# Designing a minibinder against a Paracoccus response regulator

The target is a response regulator from Paracoccus, and the sequence used here may be a single domain of it. The binding site is a largely helical surface flanked by loops.

Target sequence: MFSPLQQQDVRLPHKTALVDAGHCPCILIVEDEPIIAIDLRIIFHEHGYDVLGPATSVDMALRLLNRARPDVAVLDANLRGQTIAPVAERLQSLQIPFFLSSAYEAAQLQTVKVLANVENVQKPIEESRLLAAARRALGST

Starting sequence of the 88-residue minibinder: SGVRFRLKGRIVDLSVTLDDDGLFHIELVFYDAKGPPDAPPEFRVDVVFNLQEVLDNFGIEDQDFIRKLKEGDFDEFLRLITEQAQQL

Backbone model:
Amino acid sequence: MFSPLQQQDVRLPHKTALVDAGHCPCILIVEDEPIIAIDLRIIFHEHGYDVLGPATSVDMALRLLNRARPDVAVLDANLRGQTIAPVAERLQSLQIPFFLSSAYEAAQLQTVKVLANVENVQKPIEESRLLAAARRALGST
Amino acid sequence: SGVRFRLKGRIVDLSVTLDDDGLFHIELVFYDAKGPPDAPPEFRVDVVFNLQEVLDNFGIEDQDFIRKLKEGDFDEFLRLITEQAQQL
Repeated sequence: MFSPLQQQDVRLPHKTALVDAGHCPCILIVEDEPIIAIDLRIIFHEHGYDVLGPATSVDMALRLLNRARPDVAVLDANLRGQTIAPVAERLQSLQIPFFLSSAYEAAQLQTVKVLANVENVQKPIEESRLLAAARRALGST
Repeated sequence: SGVRFRLKGRIVDLSVTLDDDGLFHIELVFYDAKGPPDAPPEFRVDVVFNLQEVLDNFGIEDQDFIRKLKEGDFDEFLRLITEQAQQL
């Protein structure tokens, strides 16, 4: 038995309407502040996403990626005591789109190559911007 | 140890446990507020922290509070989580 791995991602243009057509995209959430993680979980659940995580550390995020393949990820660039770069690099190698949710300004993000041109939804979280960023990321595959 | 509260149109069962490795498991189980009392959960959030991560993420510096966490007395912690979650 095998499932086609996200085969639509290999050849299909990205479909911005997948969430709207009853398809349940899966989002990985990486966030170490628990109240923010709860808020993100609720927001994406309410808007038709399955959720992988929330993961509160780089190690947990990498372990989840070993077991499952989300359609998109939202990463906190302000993960205490850890750089998010290894998760971003792994997502990039897996060709999984991602965006950031961080308090950093664009200039700070430019100092890390894998993050330099990744969309950032600056904290504090605004739901409509967060959902739009997820849809844009899904459209970029 | 646990509490129940309302959040964004849902009923939430919040619990905290401390495992044998010294890790704190914070579990929130969400139910539709308009559903029957014995309906299955709508979804869950499970996050796990060591002590220092709990202290840092929740801004806990009070030594009596820290002692209670180490002893598995989560009454103040459950109240703190509830209060912060309800500000969402």

The target's helical face carries nonpolar Pro34, Ile35, Ala37, Ile38 and Ile42, interspersed with Asp39, Arg41, His45 and Glu46. Its loops add Asp32, Glu33, Pro54, Thr56 and Arg80. All structures and binding effects below are predictions from computer-modelled interfaces, and none is measured. Each round is compared with the parent sequence, meaning the best design up to that point.

Round 1. The substitution is L88Y, and the predicted binding verdict is that it worsens. Leu88, in the loop that ends the binder, rests against target Ile35 and Asp39. Tyrosine keeps both neighbours and also reaches Ile36, so the contacts alone do not explain the loss. Touching more of the target need not mean fitting it better. Leu88 stays.

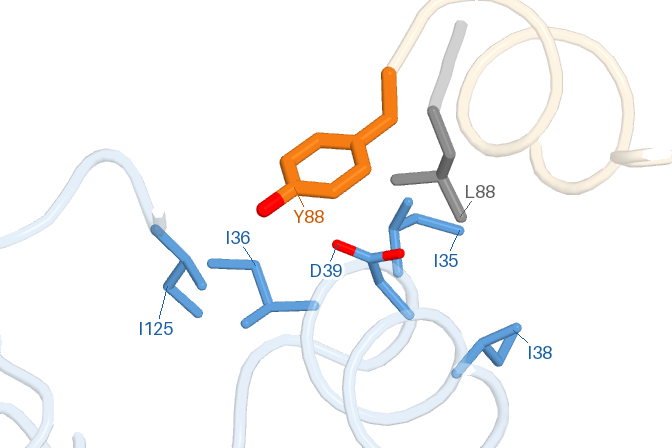
L88Y is shown with the old side chain in gray, the new one in orange, and target residues including Ile35, Ile36 and Asp39 in blue. In every panel, a dashed line is a polar contact in that particular model; the text goes by what most predictions agree on, which may be fewer bonds.

Round 2. When you put L88E into the binder, predicted affinity falls sharply. The variant cannot be placed reliably on the target, so there are no new contacts to read. Plausibly, trading leucine's contact with target Ile35 for a negative charge near Asp39 is more than this parent sequence can tolerate. The substitution is dropped.

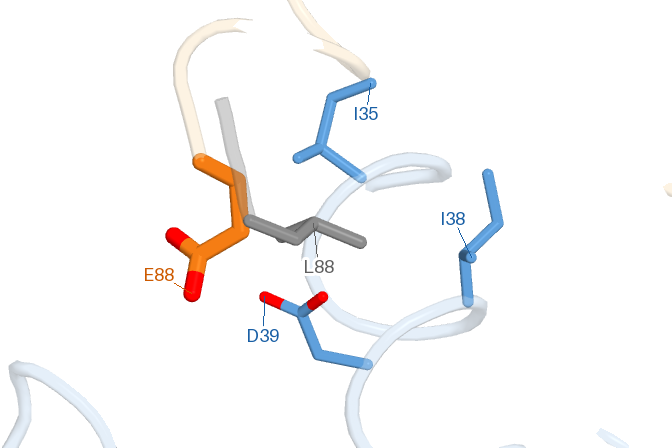
L88E is shown with target Ile35, Ile38 and Asp39.

Round 3. When introduced into this binder, F43Q/F58Q severely impairs predicted binding. Binder Phe43, on strand 4, lies against target Arg41, Ile42 and His45, while Phe58, in the binder's first helix, covers target Pro34. The double variant yields no dependable model of the complex. Polar glutamines probably stand in poorly for these nonpolar rings, although the two effects cannot be separated here. Both phenylalanines remain.

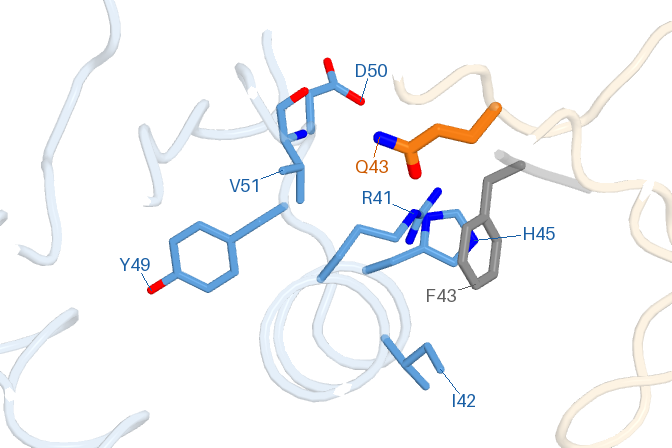
F43Q is shown among target residues including Arg41, Ile42 and His45.

Round 4. The mutant is R10Y/D46T; predicted target binding is enhanced. On binder strand 2, Arg10 forms a salt bridge with target Glu46, whereas Tyr10 lies against that glutamate and hydrogen-bonds to it. On strand 4, Asp46 only grazes target Pro54, and Thr46 makes no consistent contact. Binder Asn57 also loses its hydrogen bond to the backbone of target Asp32. Tyrosine's ring and hydroxyl may suit this boundary between nonpolar and charged surface, but neither substitution is tested alone. Both enter the parent sequence.

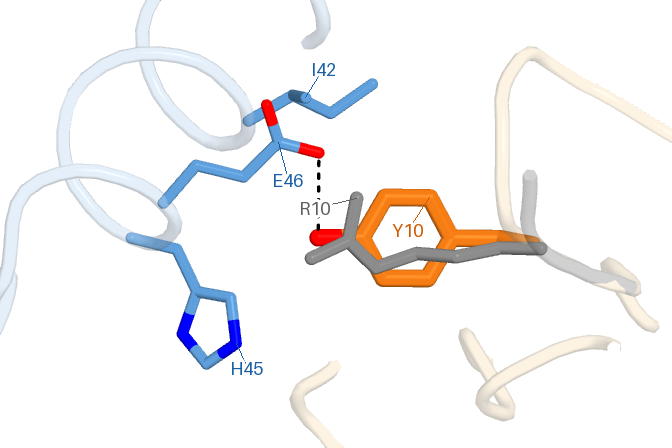
R10Y is shown with target Ile42, His45 and Glu46.

Round 5. The I81F substitution boosts predicted affinity. Ile81, in binder helix 3, scarcely reaches target Ile35, while phenylalanine settles against both Ile35 and Ile38. Binder Leu88 gives up a contact it had with Ile38. The larger ring probably shields these isoleucines from water more completely. Phe81 is carried forward.

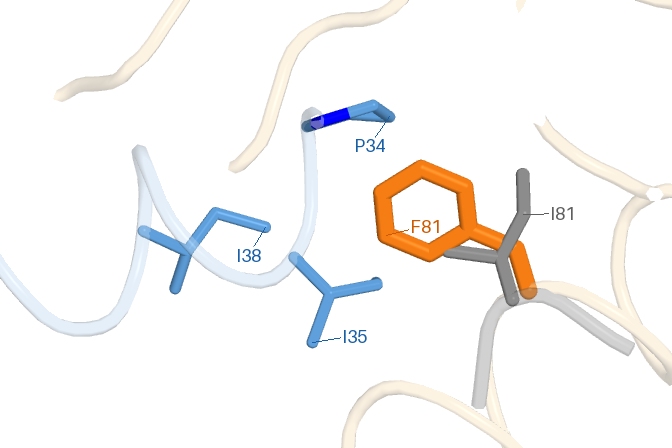
I81F is shown with target Pro34, Ile35 and Ile38.

Round 6. For L7F/Y10A, the predicted binding verdict is much worse. In the parent sequence, Leu7 on strand 1 touches target Ile42 and Tyr10 hydrogen-bonds to target Glu46. The variant has no trustworthy bound arrangement. Alanine cannot supply tyrosine's ring or hydroxyl, and phenylalanine may crowd the space that leucine fills, so either could be responsible. Neither is kept.

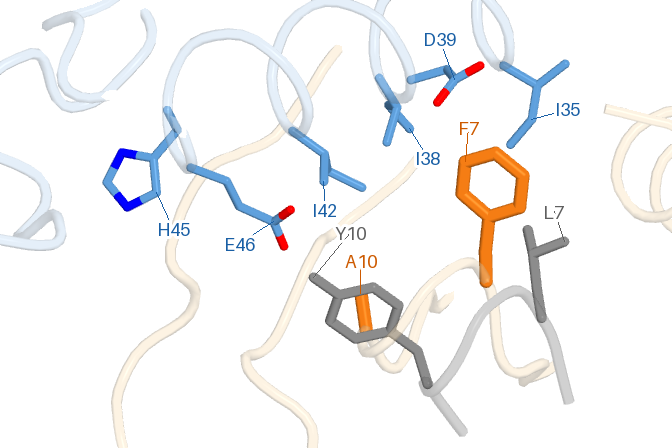
L7F/Y10A is shown with target residues including Ile38, Ile42 and Glu46.

Round 7. When you put F43L into the binder, computed affinity falls steeply. Where Phe43 spans target Arg41, Ile42 and His45, leucine holds only His45, and binder Leu7 loses its contact with Ile42 as well. Because leucine is also hydrophobic, this single change suggests that the position needs the breadth of an aromatic ring. Phe43 stays.

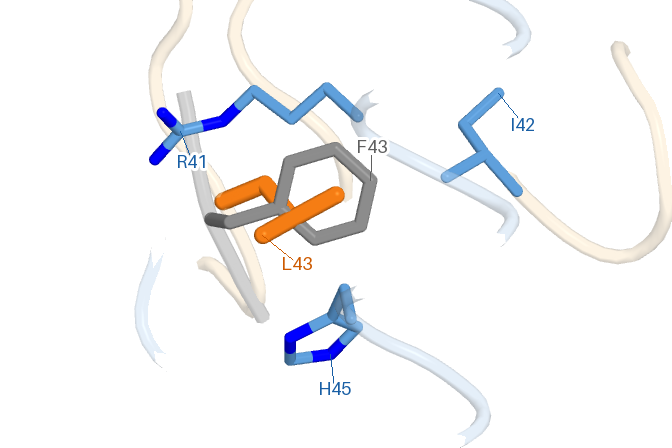
F43L is shown with target Arg41, Ile42 and His45.

Round 8. Introduced into this binder, F58Y greatly impairs modelled binding. Phe58 sits against target Pro34, but tyrosine only brushes it. Elsewhere, binder Glu42 loses its hydrogen bond to target His45, and binder Phe49 comes away from target Thr56. The added hydroxyl may find neither room nor a polar partner, shifting the wider interface. The parent sequence keeps Phe58.

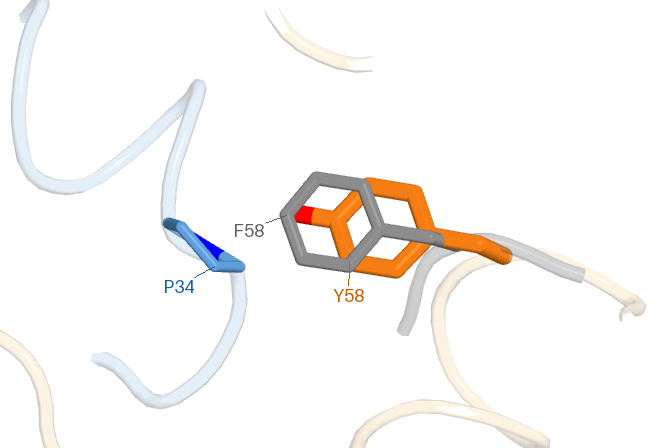
F58Y is shown beside target Pro34.

Round 9. The mutant is V48R; predicted binding is essentially preserved. Val48, on binder strand 4, makes only glancing contact with target Thr56, and arginine merely skims Thr56 and Met60. Side chains alternate between the faces of a strand, so this one probably points away from the surface that its neighbours engage. The substitution is not adopted.

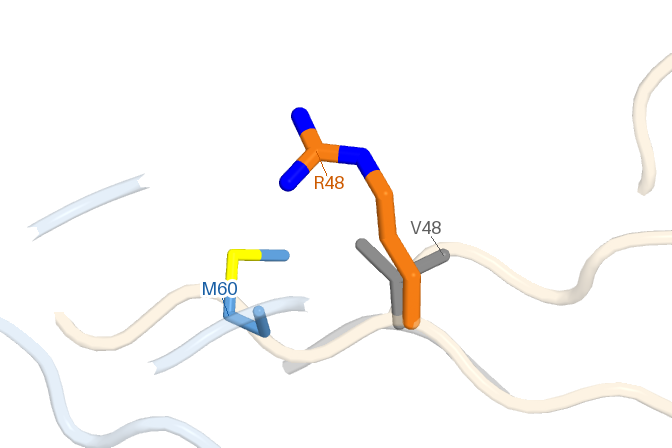
V48R is shown beside target Met60.

Round 10. The A85K/L88I pair badly compromises predicted affinity. Ala85, in binder helix 3, hardly meets target Ile35, whereas lysine lies along it and forms a salt bridge with Asp39. However, Ile88 loses leucine's hold on those same target residues, and the hydrogen bond from binder Glu42 to target His45 disappears. A new salt bridge evidently does not guarantee a net gain, though the blame cannot be assigned to either change alone. Both are dropped.

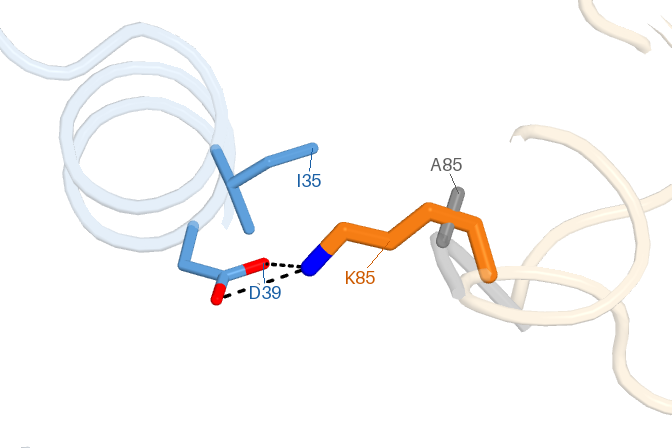
A85K is shown with target Ile35 and Asp39, with the old binder laid onto the new pose.

Round 11. For E42Q, the predicted binding verdict is steady. Glu42, on binder strand 4, hydrogen-bonds to target His45, while glutamine only grazes His45 and Asp9. That bond therefore seems to contribute little, and its loss is unlikely to explain rounds 8 and 10 by itself. The parent sequence is unchanged.

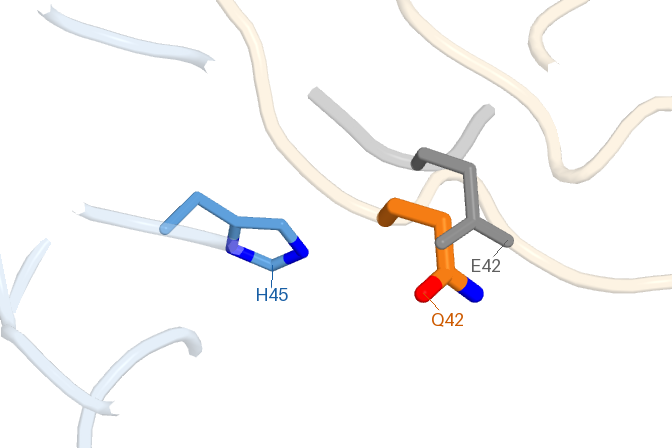
E42Q is shown beside target His45.

Round 12. When you put N57Y/L88I into the binder, expected affinity holds. Asn57, in helix 1, touches target Pro34 and hydrogen-bonds to Arg80. Tyrosine rests against both, and against Asp32, which becomes its hydrogen-bond partner. Binder Ile88 keeps target Ile35 and Asp39 and adds Ile38, but binder Lys8 loses its salt bridge with Asp39. Gains and losses may cancel, and comparison with round 10 suggests that Ile88's placement depends on the accompanying change. Neither substitution is kept.

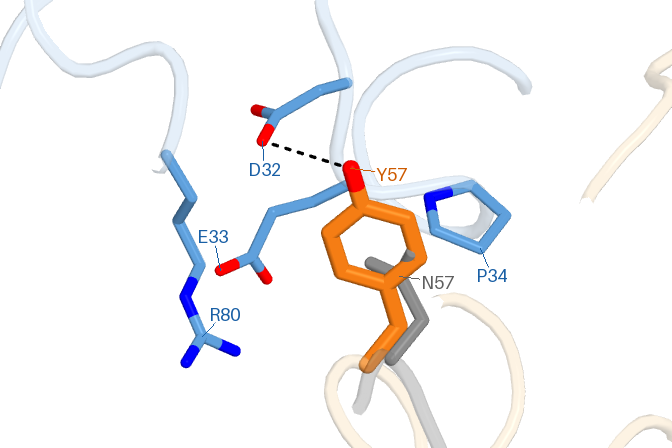
N57Y is shown with target Asp32, Glu33, Pro34 and Arg80.

Round 13. When introduced into this binder, V47F improves predicted binding. Val47, on strand 4, contacts only target Thr56. Phenylalanine retains that contact and extends to Pro34, Ala37 and Ile38. The ring appears to fill a mostly nonpolar space between the target's helix and loop that valine is too short to occupy. Phe47 joins the parent sequence.

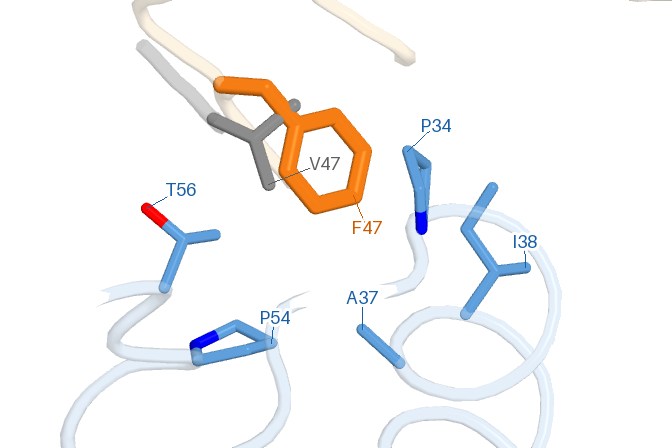
V47F is shown with target Pro34, Ala37, Ile38, Pro54 and Thr56.

Round 14. The mutant is L88E, now on the updated parent sequence; predicted binding is about preserved. Leucine's contacts with target Ile35 and Asp39 vanish, and glutamate finds no lasting partner. The same substitution is very costly in round 2, so the changes adopted since then may anchor the binder well enough to make its last residue less important. With no gain on offer, Leu88 stays.

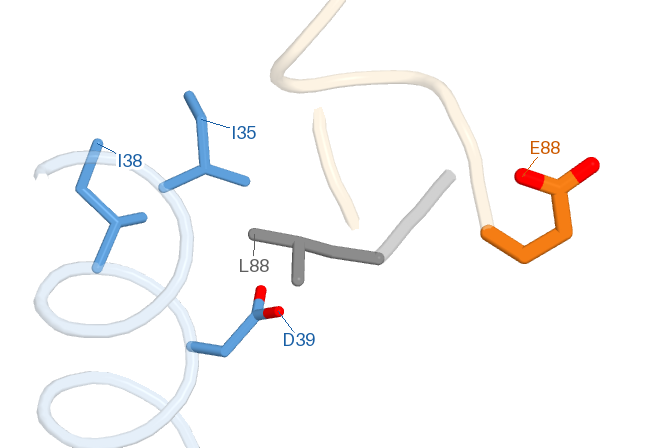
L88E is shown near target Ile35, Ile38 and Asp39.

Round 15. The F49Q/A85Y pair compromises predicted affinity. Phe49, on binder strand 4, covers target Pro34 and Thr56, whereas glutamine only skims Asp32 and Pro34. Binder Tyr85 reaches further than alanine and meets target Ile35 and Ile38, while binder Leu88 loses contact with target Asp39. Losing the Phe49 ring may outweigh the new packing, but neither change is isolated. Both are set aside.

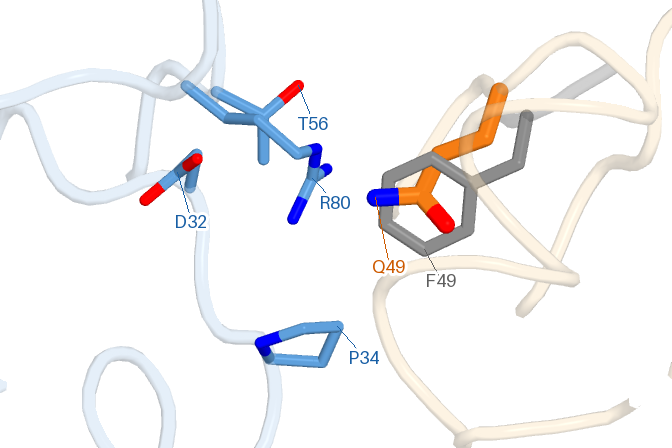
F49Q is shown with target Asp32, Pro34, Thr56 and Arg80.

Round 16. For K70E/Q84R, the predicted binding verdict is little changed. Position 70, in binder helix 2, has no persistent target contact with either charge. In helix 3, Arg84 leans on target Ile35 just as Gln84 does, perhaps through the nonpolar stretch that both side chains possess. The parent sequence stands.

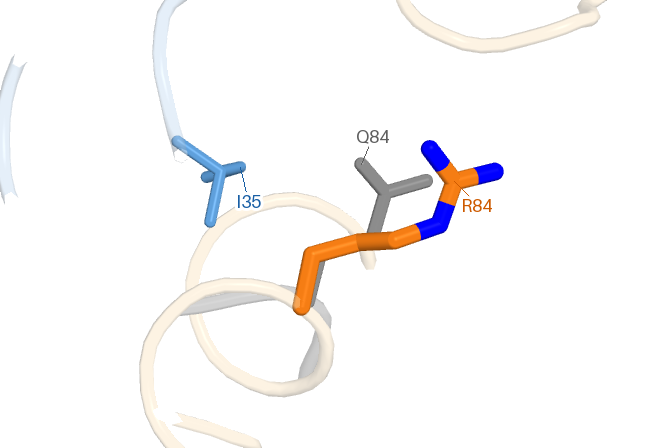
Q84R is shown beside target Ile35.

The best design in this ranked series carries R10Y/D46T/V47F/I81F. Its predicted binding is far better than that of the starting sequence, and its interface is modelled with confidence.

Final sequence: SGVRFRLKGYIVDLSVTLDDDGLFHIELVFYDAKGPPDAPPEFRVTFVFNLQEVLDNFGIEDQDFIRKLKEGDFDEFLRLFTEQAQQL

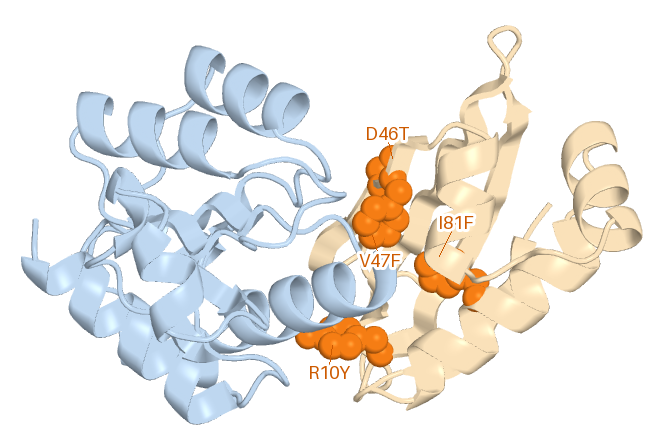
The whole final complex is shown with the target in pale blue, the binder in pale orange, and the side chains that differ from the start as orange spheres.

The predictions favor broad nonpolar coverage of the target's helical face. Binder Phe47 and Phe81, each supported by a single substitution, together cover target Pro34, Ile35, Ala37 and Ile38. Binder Phe43 spans target Arg41, Ile42 and His45, while binder Phe49 and Phe58 close around target Pro34. The binder's Leu7, Leu28, Phe30 and Val45 complete this packing. At the acidic margin, the favored design pairs binder Tyr10 with target Glu46 and binder Lys8 with target Asp39. Binder positions 42, 48, 70 and 84 tolerate the changes tried.

The predictions argue against shrinking binder Phe43 to leucine or adding a hydroxyl to Phe58. Less directly, the paired substitutions warn against replacing interface rings with glutamine or alanine. Ala85 and Leu88 remain the safer choices near the binder's end, where tolerance of a negative charge at position 88 depends on the rest of the design. Above all, the modelled interface favors phenylalanine where a smaller side chain leaves the target's nonpolar surface within reach but uncovered.